# Designing a nanobody against a Colwellia DUF5335 protein

The target is a DUF5335 family protein from an unclassified Colwellia, or possibly one domain of it.

Target sequence: MTKYEIEPFNWQYLLNQLSIELENKTIHVEIIGESIGDLFKARDMTLIELIYDNKKDTVKIVCDHLVHLIKSPLTISFQQDQGVMNAIEILDDNVKKNVVKFKDPFLVPRP

Starting nanobody, numbered sequentially along the chain: EVQLVESGGGLVQAGGSLRLSCVASGIISIFNALAWYRQPPGNERDWVATISIFNTNYADSVKGRFTVSRDNAKNTLYLQMNSLEPEDTATYYCWDNRRKIWGQGTLVTVSS

Structure prediction before any mutation:
Amino acid sequence: MTKYEIEPFNWQYLLNQLSIELENKTIHVEIIGESIGDLFKARDMTLIELIYDNKKDTVKIVCDHLVHLIKSPLTISFQQDQGVMNAIEILDDNVKKNVVKFKDPFLVPRP
Amino acid sequence: EVQLVESGGGLVQAGGSLRLSCVASGIISIFNALAWYRQPPGNERDWVATISIFNTNYADSVKGRFTVSRDNAKNTLYLQMNSLEPEDTATYYCWDNRRKIWGQGTLVTVSS
Repeated sequence: MTKYEIEPFNWQYLLNQLSIELENKTIHVEIIGESIGDLFKARDMTLIELIYDNKKDTVKIVCDHLVHLIKSPLTISFQQDQGVMNAIEILDDNVKKNVVKFKDPFLVPRP
Repeated sequence: EVQLVESGGGLVQAGGSLRLSCVASGIISIFNALAWYRQPPGNERDWVATISIFNTNYADSVKGRFTVSRDNAKNTLYLQMNSLEPEDTATYYCWDNRRKIWGQGTLVTVSS
């Protein structure tokens, strides 16, 4: 598994583009603490909106059964595994990993 | 239904340059990688370059001479080919890996 950190100046643009691609698609949300493992899981959610609001410095994840706000994210990274981009990770200011996993991942061809 | 159309091929002398274009008839996700392949006469199709949100990668034979780029607003993939050699003679194809589609190809002939 490889992580690709997104530059903060691109957060709003890239998350908006990802939100468009994943609108009404199935995702999973996990919140992972470094020392205690999985803190929260929501499976088979339908994504409505995924944005970074640069004025409030907040990531907003809206699903059919969940609204999750992540204030002051430290990093935002794409996750790649075996030639597919299958998740985005948002590290919050409490050093928790907020992971949005895509049921239908994006292919990334190997050289 | 998305289609890919390559253009910009032609006859060029060794040492010259060409820029190839691949225009998609519909929106292709920026998160999907796109690639250039080439098929030399009488040979198999070879990978040339890939562009993704993560990086660009090149075959060793074209590194430093070819540059892949992408204009998402125009749904267009480019291949800038500099310092062309006779061994670069091939039909060049663009490839969308998610849709598993090829363009029809554009012929590049490099004369010595």

Every structure here is a prediction, and every change in binding is a model's assessment of that structure rather than a measurement.

## The binder's CDR loops

The first design, I30M/N32W, is inferior to the starting nanobody by the score. These CDR1 swaps exchange a branched side chain for a flexible one and a small amide for a bulky ring. Neither sequence is placed reliably on the target, so contacts cannot explain the difference, and the start remains the current lead.

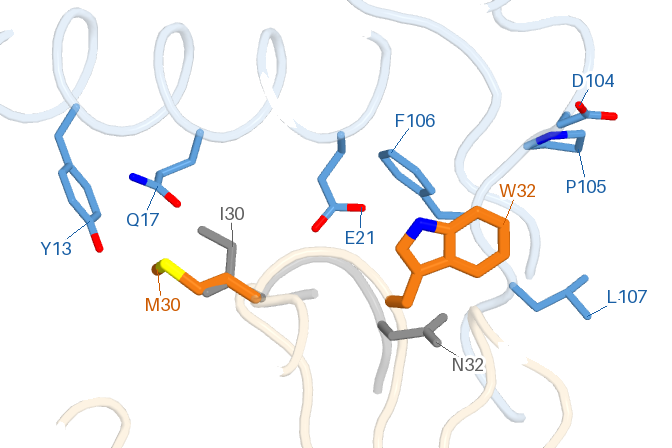
I30M/N32W near target Y13, Q17, E21 and F106, with old side chains in gray, new ones in orange and target residues in blue. Throughout, dashed lines are the polar contacts of just the one model drawn; only those that persist from model to model count as bonds in the text.

With F54G in CDR2, computed binding goes down. Glycine removes an aromatic side chain and loosens the backbone. Either change could matter, but the binding mode is again too uncertain to tell.

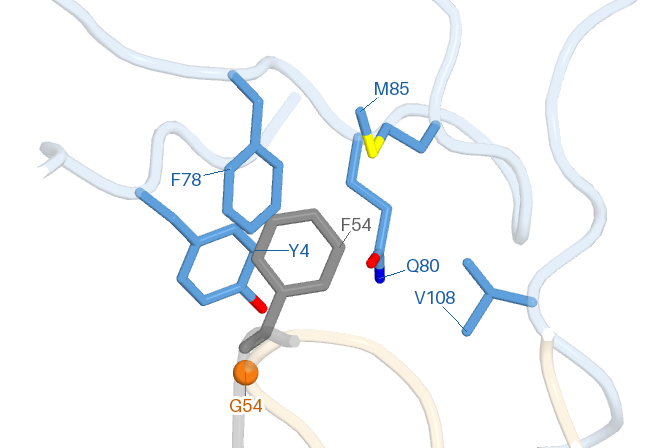
F54G with target Y4, F78, Q80 and M85.

I30Y/F31W/I53V comes out behind in the prediction. It enlarges two CDR1 residues and trims one in CDR2. No dependable complex emerges, and the three effects cannot be separated.

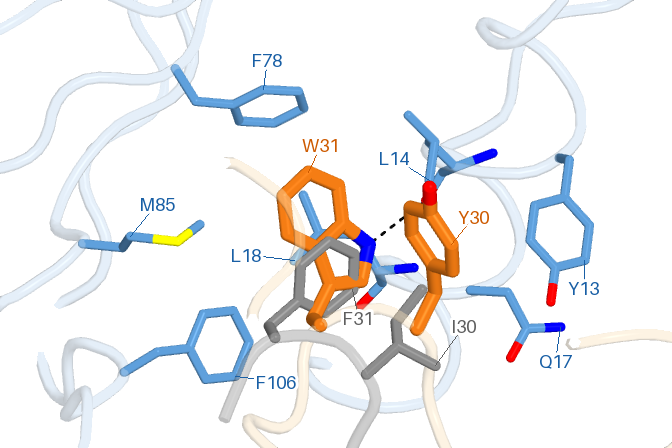
The F31W and I30Y swaps with target Y13, L14, Q17 and L18.

K100R, in CDR3, leaves computed binding about level. The swap preserves the positive charge, the placement stays unresolved, and the current lead is unchanged.

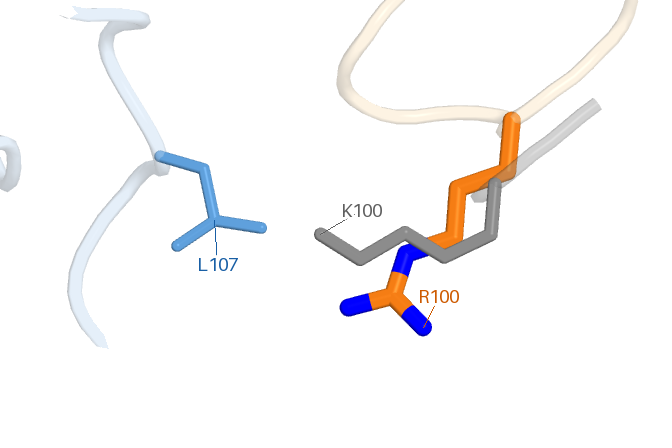
K100R beside target L107.

## The target's C-terminal loop

N55E/N57D/N97A is superior by the score, and by a wide margin. The model now places the nanobody with confidence. In CDR2, E55 and D57 both form salt bridges with target R110, and E55 also hydrogen-bonds to target Y4 and Q80. In CDR3, A97 rests against target L107 and P109.

The chemistry suggests why: carboxylates complement an arginine better than neutral amides do, and a methyl group suits a leucine and proline surface. No single swap can take the credit, however. All three carry forward in the new current lead.

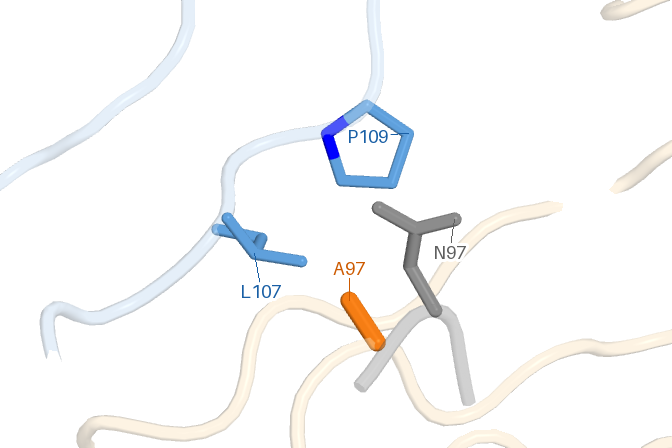
The N97A swap with target L107 and P109.

## The target helix and its neighbors

S29N/W95F is predicted to be advantageous. In CDR1, S29 hydrogen-bonds to E21 on the target helix, whereas N29 bonds to the backbone of Q17 while still lying against E21. In CDR3, W95 only grazes target P109, but the smaller F95 packs against it.

Binder F31 also gains contact with target L14, and framework residue W47 with P109, while binder I53 leaves target M85. The gain may reflect a better fit at both the helix and the C-terminal loop. This design becomes the current lead.

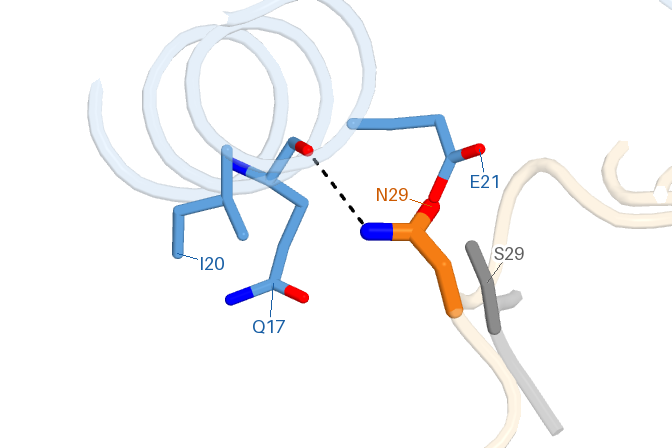
The S29N swap with target Q17, I20 and E21.

N29F/F31W is strongly disfavored by the calculation, and the model can no longer settle on a complex. In the current lead, F31 occupies a largely hydrophobic patch made of target L14, Q17, L18, F78, M85 and F106. Tryptophan may be too large for that space, and phenylalanine at 29 has no side-chain group to bond to the Q17 backbone. Either could contribute.

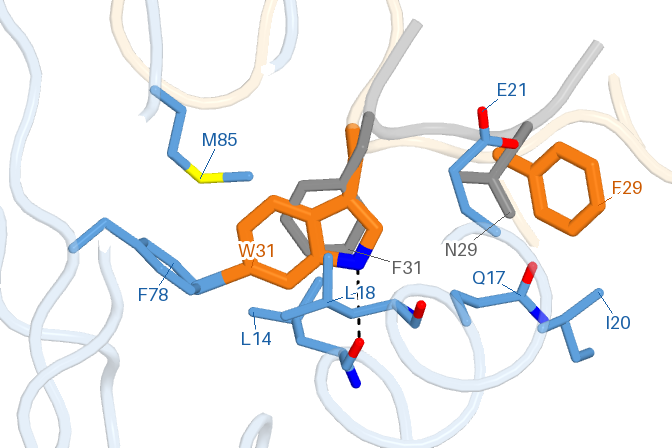
N29F/F31W with target L14, Q17, L18, E21 and F78.

Computed binding goes down steeply with F31Y/F54I/E55K, which also lacks a reliable placement. Tyrosine brings a hydroxyl to the hydrophobic patch. Isoleucine replaces the ring that lies against target Y4, I6, F78 and M85. Lysine reverses the charge of a residue that hydrogen-bonds to target Y4 and Q80. Each is a plausible liability, but none is isolated here.

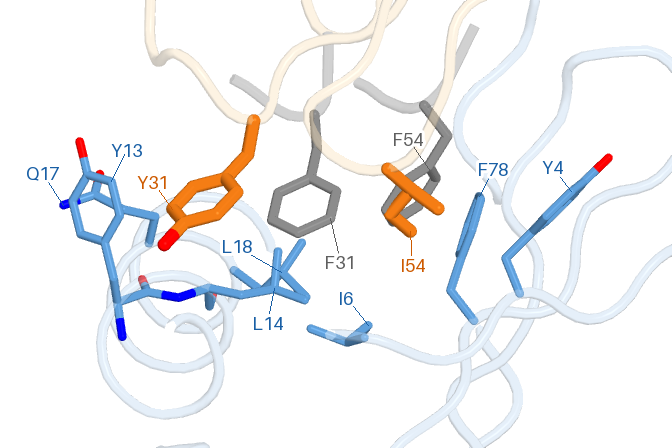
The F31Y and F54I swaps with target Y4, I6, L14, L18 and F78.

N29Q comes out behind the current lead in the prediction. Glutamine has the same amide on a longer arm, and it keeps the contact with target E21 but loses the bond to the Q17 backbone. The backbones of binder I30 and F31 now hydrogen-bond to E21, while binder R98 loses its salt bridge to that residue. Reach appears to matter as well as functional group, since one extra methylene rearranges the local polar network.

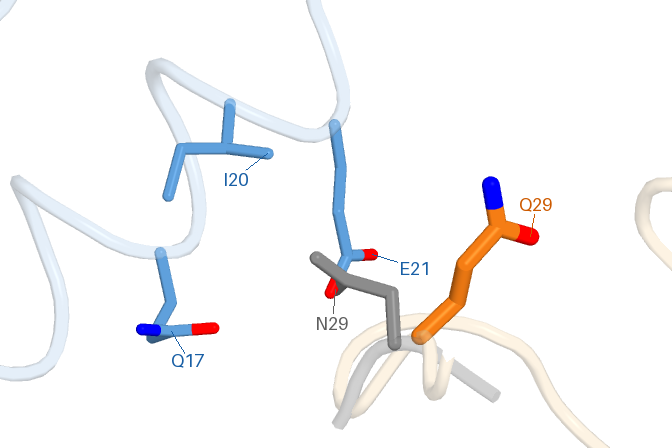
N29Q with target Q17, I20 and E21.

F31L is favored by the calculation. Leucine keeps the contacts with target Q17, L18, F78 and F106 and gives up L14 and M85. Around it, binder I53 now meets target L14 and N29 packs against Q17, while A33 replaces S52 as a partner for target V108.

A reasonable inference is that the smaller hydrophobic side chain lets its neighbors seat more comfortably. The residue that touches the most is not necessarily the best fit. F31L is carried into the current lead.

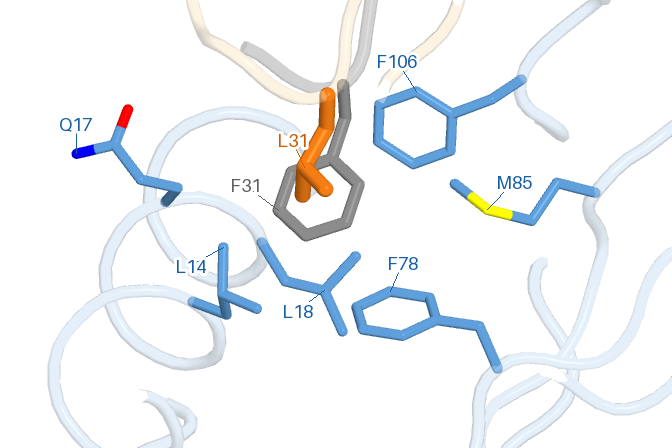
F31L with target L14, Q17, L18, F78, M85 and F106.

L31T/I53Y/A97Y is predicted to be highly damaging, and leaves the binding mode uncertain. Threonine is shorter and more polar than the leucine in the hydrophobic patch. Tyrosines replace I53, which touches target L14, and the small A97, which touches L107 and P109. Underfilling one site while crowding another could explain the loss, though the swaps are only seen together.

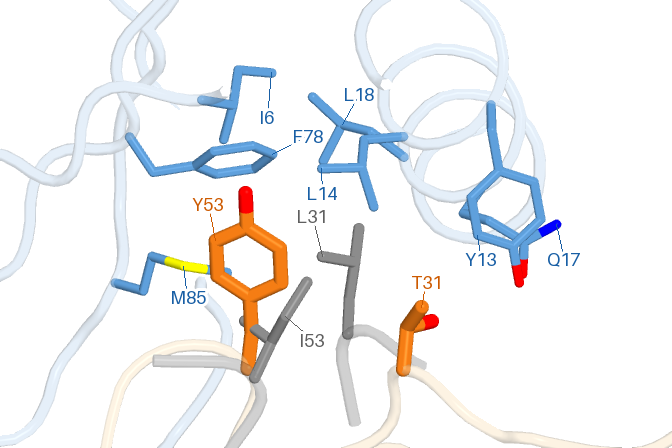
The L31T and I53Y swaps, laid onto the earlier design's pose, with target L14, Q17, L18 and F78.

I53F is predicted to be tolerated, with no clear gain or loss. Phenylalanine contacts target L14 just as isoleucine does. This CDR2 position seems to have room for a ring, so bulk at 53 alone is an unlikely explanation for the preceding result. The current lead keeps I53.

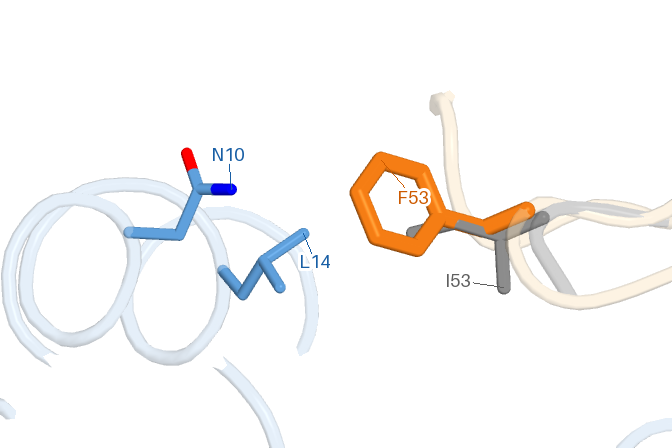
I53F with target N10 and L14.

## The strands, the loop and the helix together

A97G makes little difference to computed binding. Without its methyl group, the residue only brushes target L107 and leaves P109, but binder Y37 now packs against that proline. The new contact may offset the loss. Alanine stays in the current lead.

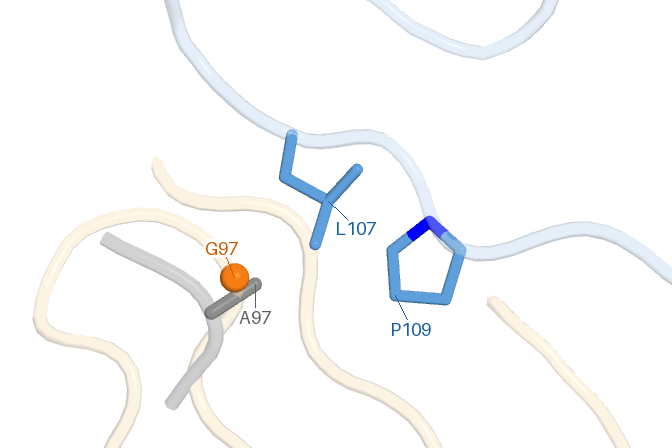
A97G with target L107 and P109.

F54R/E55K is far inferior by the score, and the model finds no trustworthy placement. Arginine puts a charge where F54 meets the nonpolar surfaces of target Y4, I6, F78 and M85. Lysine replaces a glutamate that, in the current lead, hydrogen-bonds to target Y4 and pairs with R110, so attraction could turn into repulsion. Both designs containing E55K fare very poorly in the prediction, although both also alter position 54.

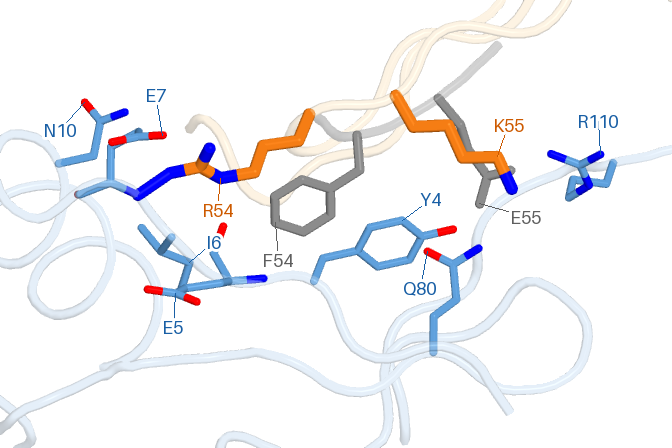
F54R/E55K with target Y4, I6, Q80 and R110.

N29H/F54I comes out far behind in the prediction. Here a complex is still modelled, and H29 reproduces the contacts of N29, including the hydrogen bonds to target Q17. I54 keeps target Y4, F78 and M85 but trades I6 for Q80, and binder I53 picks up F78.

The polar losses lie elsewhere. Binder E55 loses its bond to target Y4, R98 its bond to the E21 backbone, and R99 its salt bridge with E21. R98 also comes close to the similarly charged target K25. These changes suggest a shift across the interface, which either swap could have caused.

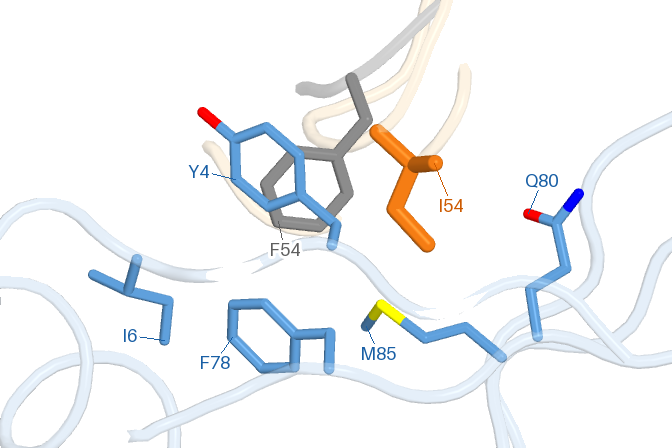
The F54I swap with target Y4, I6, F78, Q80 and M85.

With L31F/A97G, computed binding goes down sharply. F31 regains target L14 and M85, and binder S52 returns to V108, but binder I53 loses L14 and N29 no longer packs against Q17. At the C-terminal loop, G97 makes only marginal contact with target L107 and P109, and binder W47 stops packing against P109.

Because A97G alone is about neutral and F31L is favorable, the restored phenylalanine is the likelier cause. The large drop may also mean that glycine is tolerated only when the rest of the interface fits well.

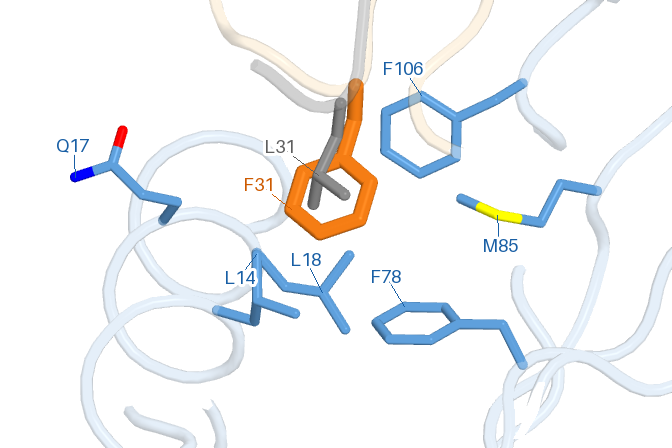
The L31F swap with target L14, L18, F78, M85 and F106.

F54Y/R99N is heavily disfavored by the calculation, with no well-defined complex. Tyrosine adds a hydroxyl to the ring that sits among target Y4, I6, F78 and M85, and asparagine removes the CDR3 charge that pairs with target E21. An unpartnered hydroxyl, a lost salt bridge or both may be responsible, and the current lead stands.

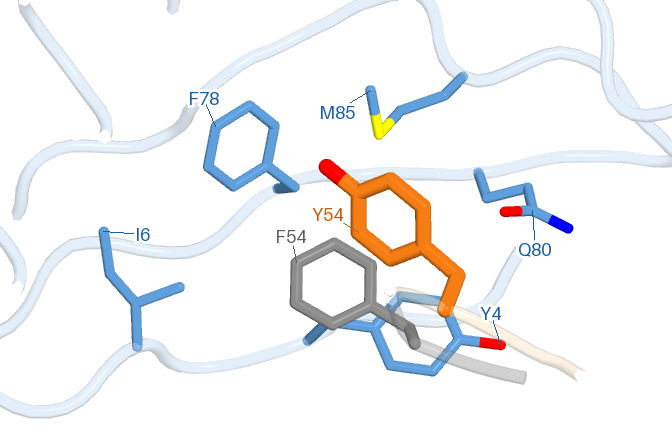
The F54Y swap, laid onto the earlier design's pose, with target Y4, I6, F78, Q80 and M85.

## The assembled interface

The best design overall carries S29N/F31L/N55E/N57D/W95F/N97A. It is far superior to the start by the score, and its interface is predicted with confidence.

Final nanobody sequence: EVQLVESGGGLVQAGGSLRLSCVASGIINILNALAWYRQPPGNERDWVATISIFETDYADSVKGRFTVSRDNAKNTLYLQMNSLEPEDTATYYCFDARRKIWGQGTLVTVSS

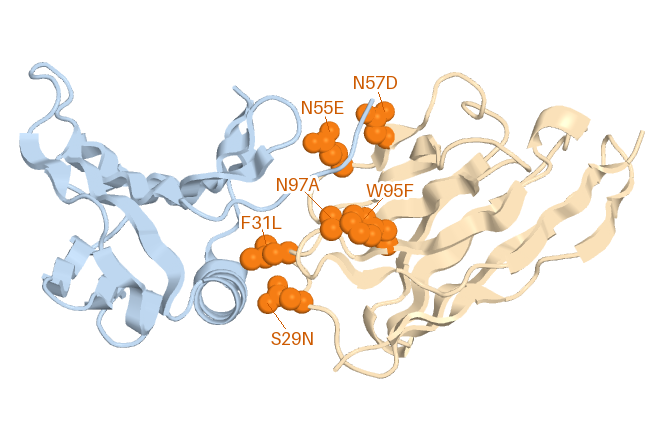
The whole final complex, with the target in pale blue, the binder in pale orange and side chains that differ from the start as orange spheres.

Along the target helix, the predictions favor a short hydrogen-bonding side chain at binder position 29 and a medium-sized hydrophobic one at 31. Asparagine is preferred to glutamine, and leucine to phenylalanine. Binder I30 covers target Y13 and Q17, while position 53 accepts isoleucine or phenylalanine against L14. For the patch formed by target Y4, I6, F78 and M85, the predictions favor keeping F54: every design that replaces it falls behind, though usually with other swaps present.

At the target's C-terminal loop, they favor acidic residues at binder positions 55 and 57 facing R110, and a small residue at 97 beside L107 and P109. Binder W47 and T50 both pack against P109 and hydrogen-bond to its backbone. Binder R98 links loop and helix through salt bridges with target D104 and E21, and R99 also pairs with E21.

The calculations argue against positive charge at 54 and 55, bulky or polar residues at 31, a large ring at 97 and loss of the arginine at 99. Most of these warnings come from combined swaps, so they are less certain than the predicted preferences for N29 and L31.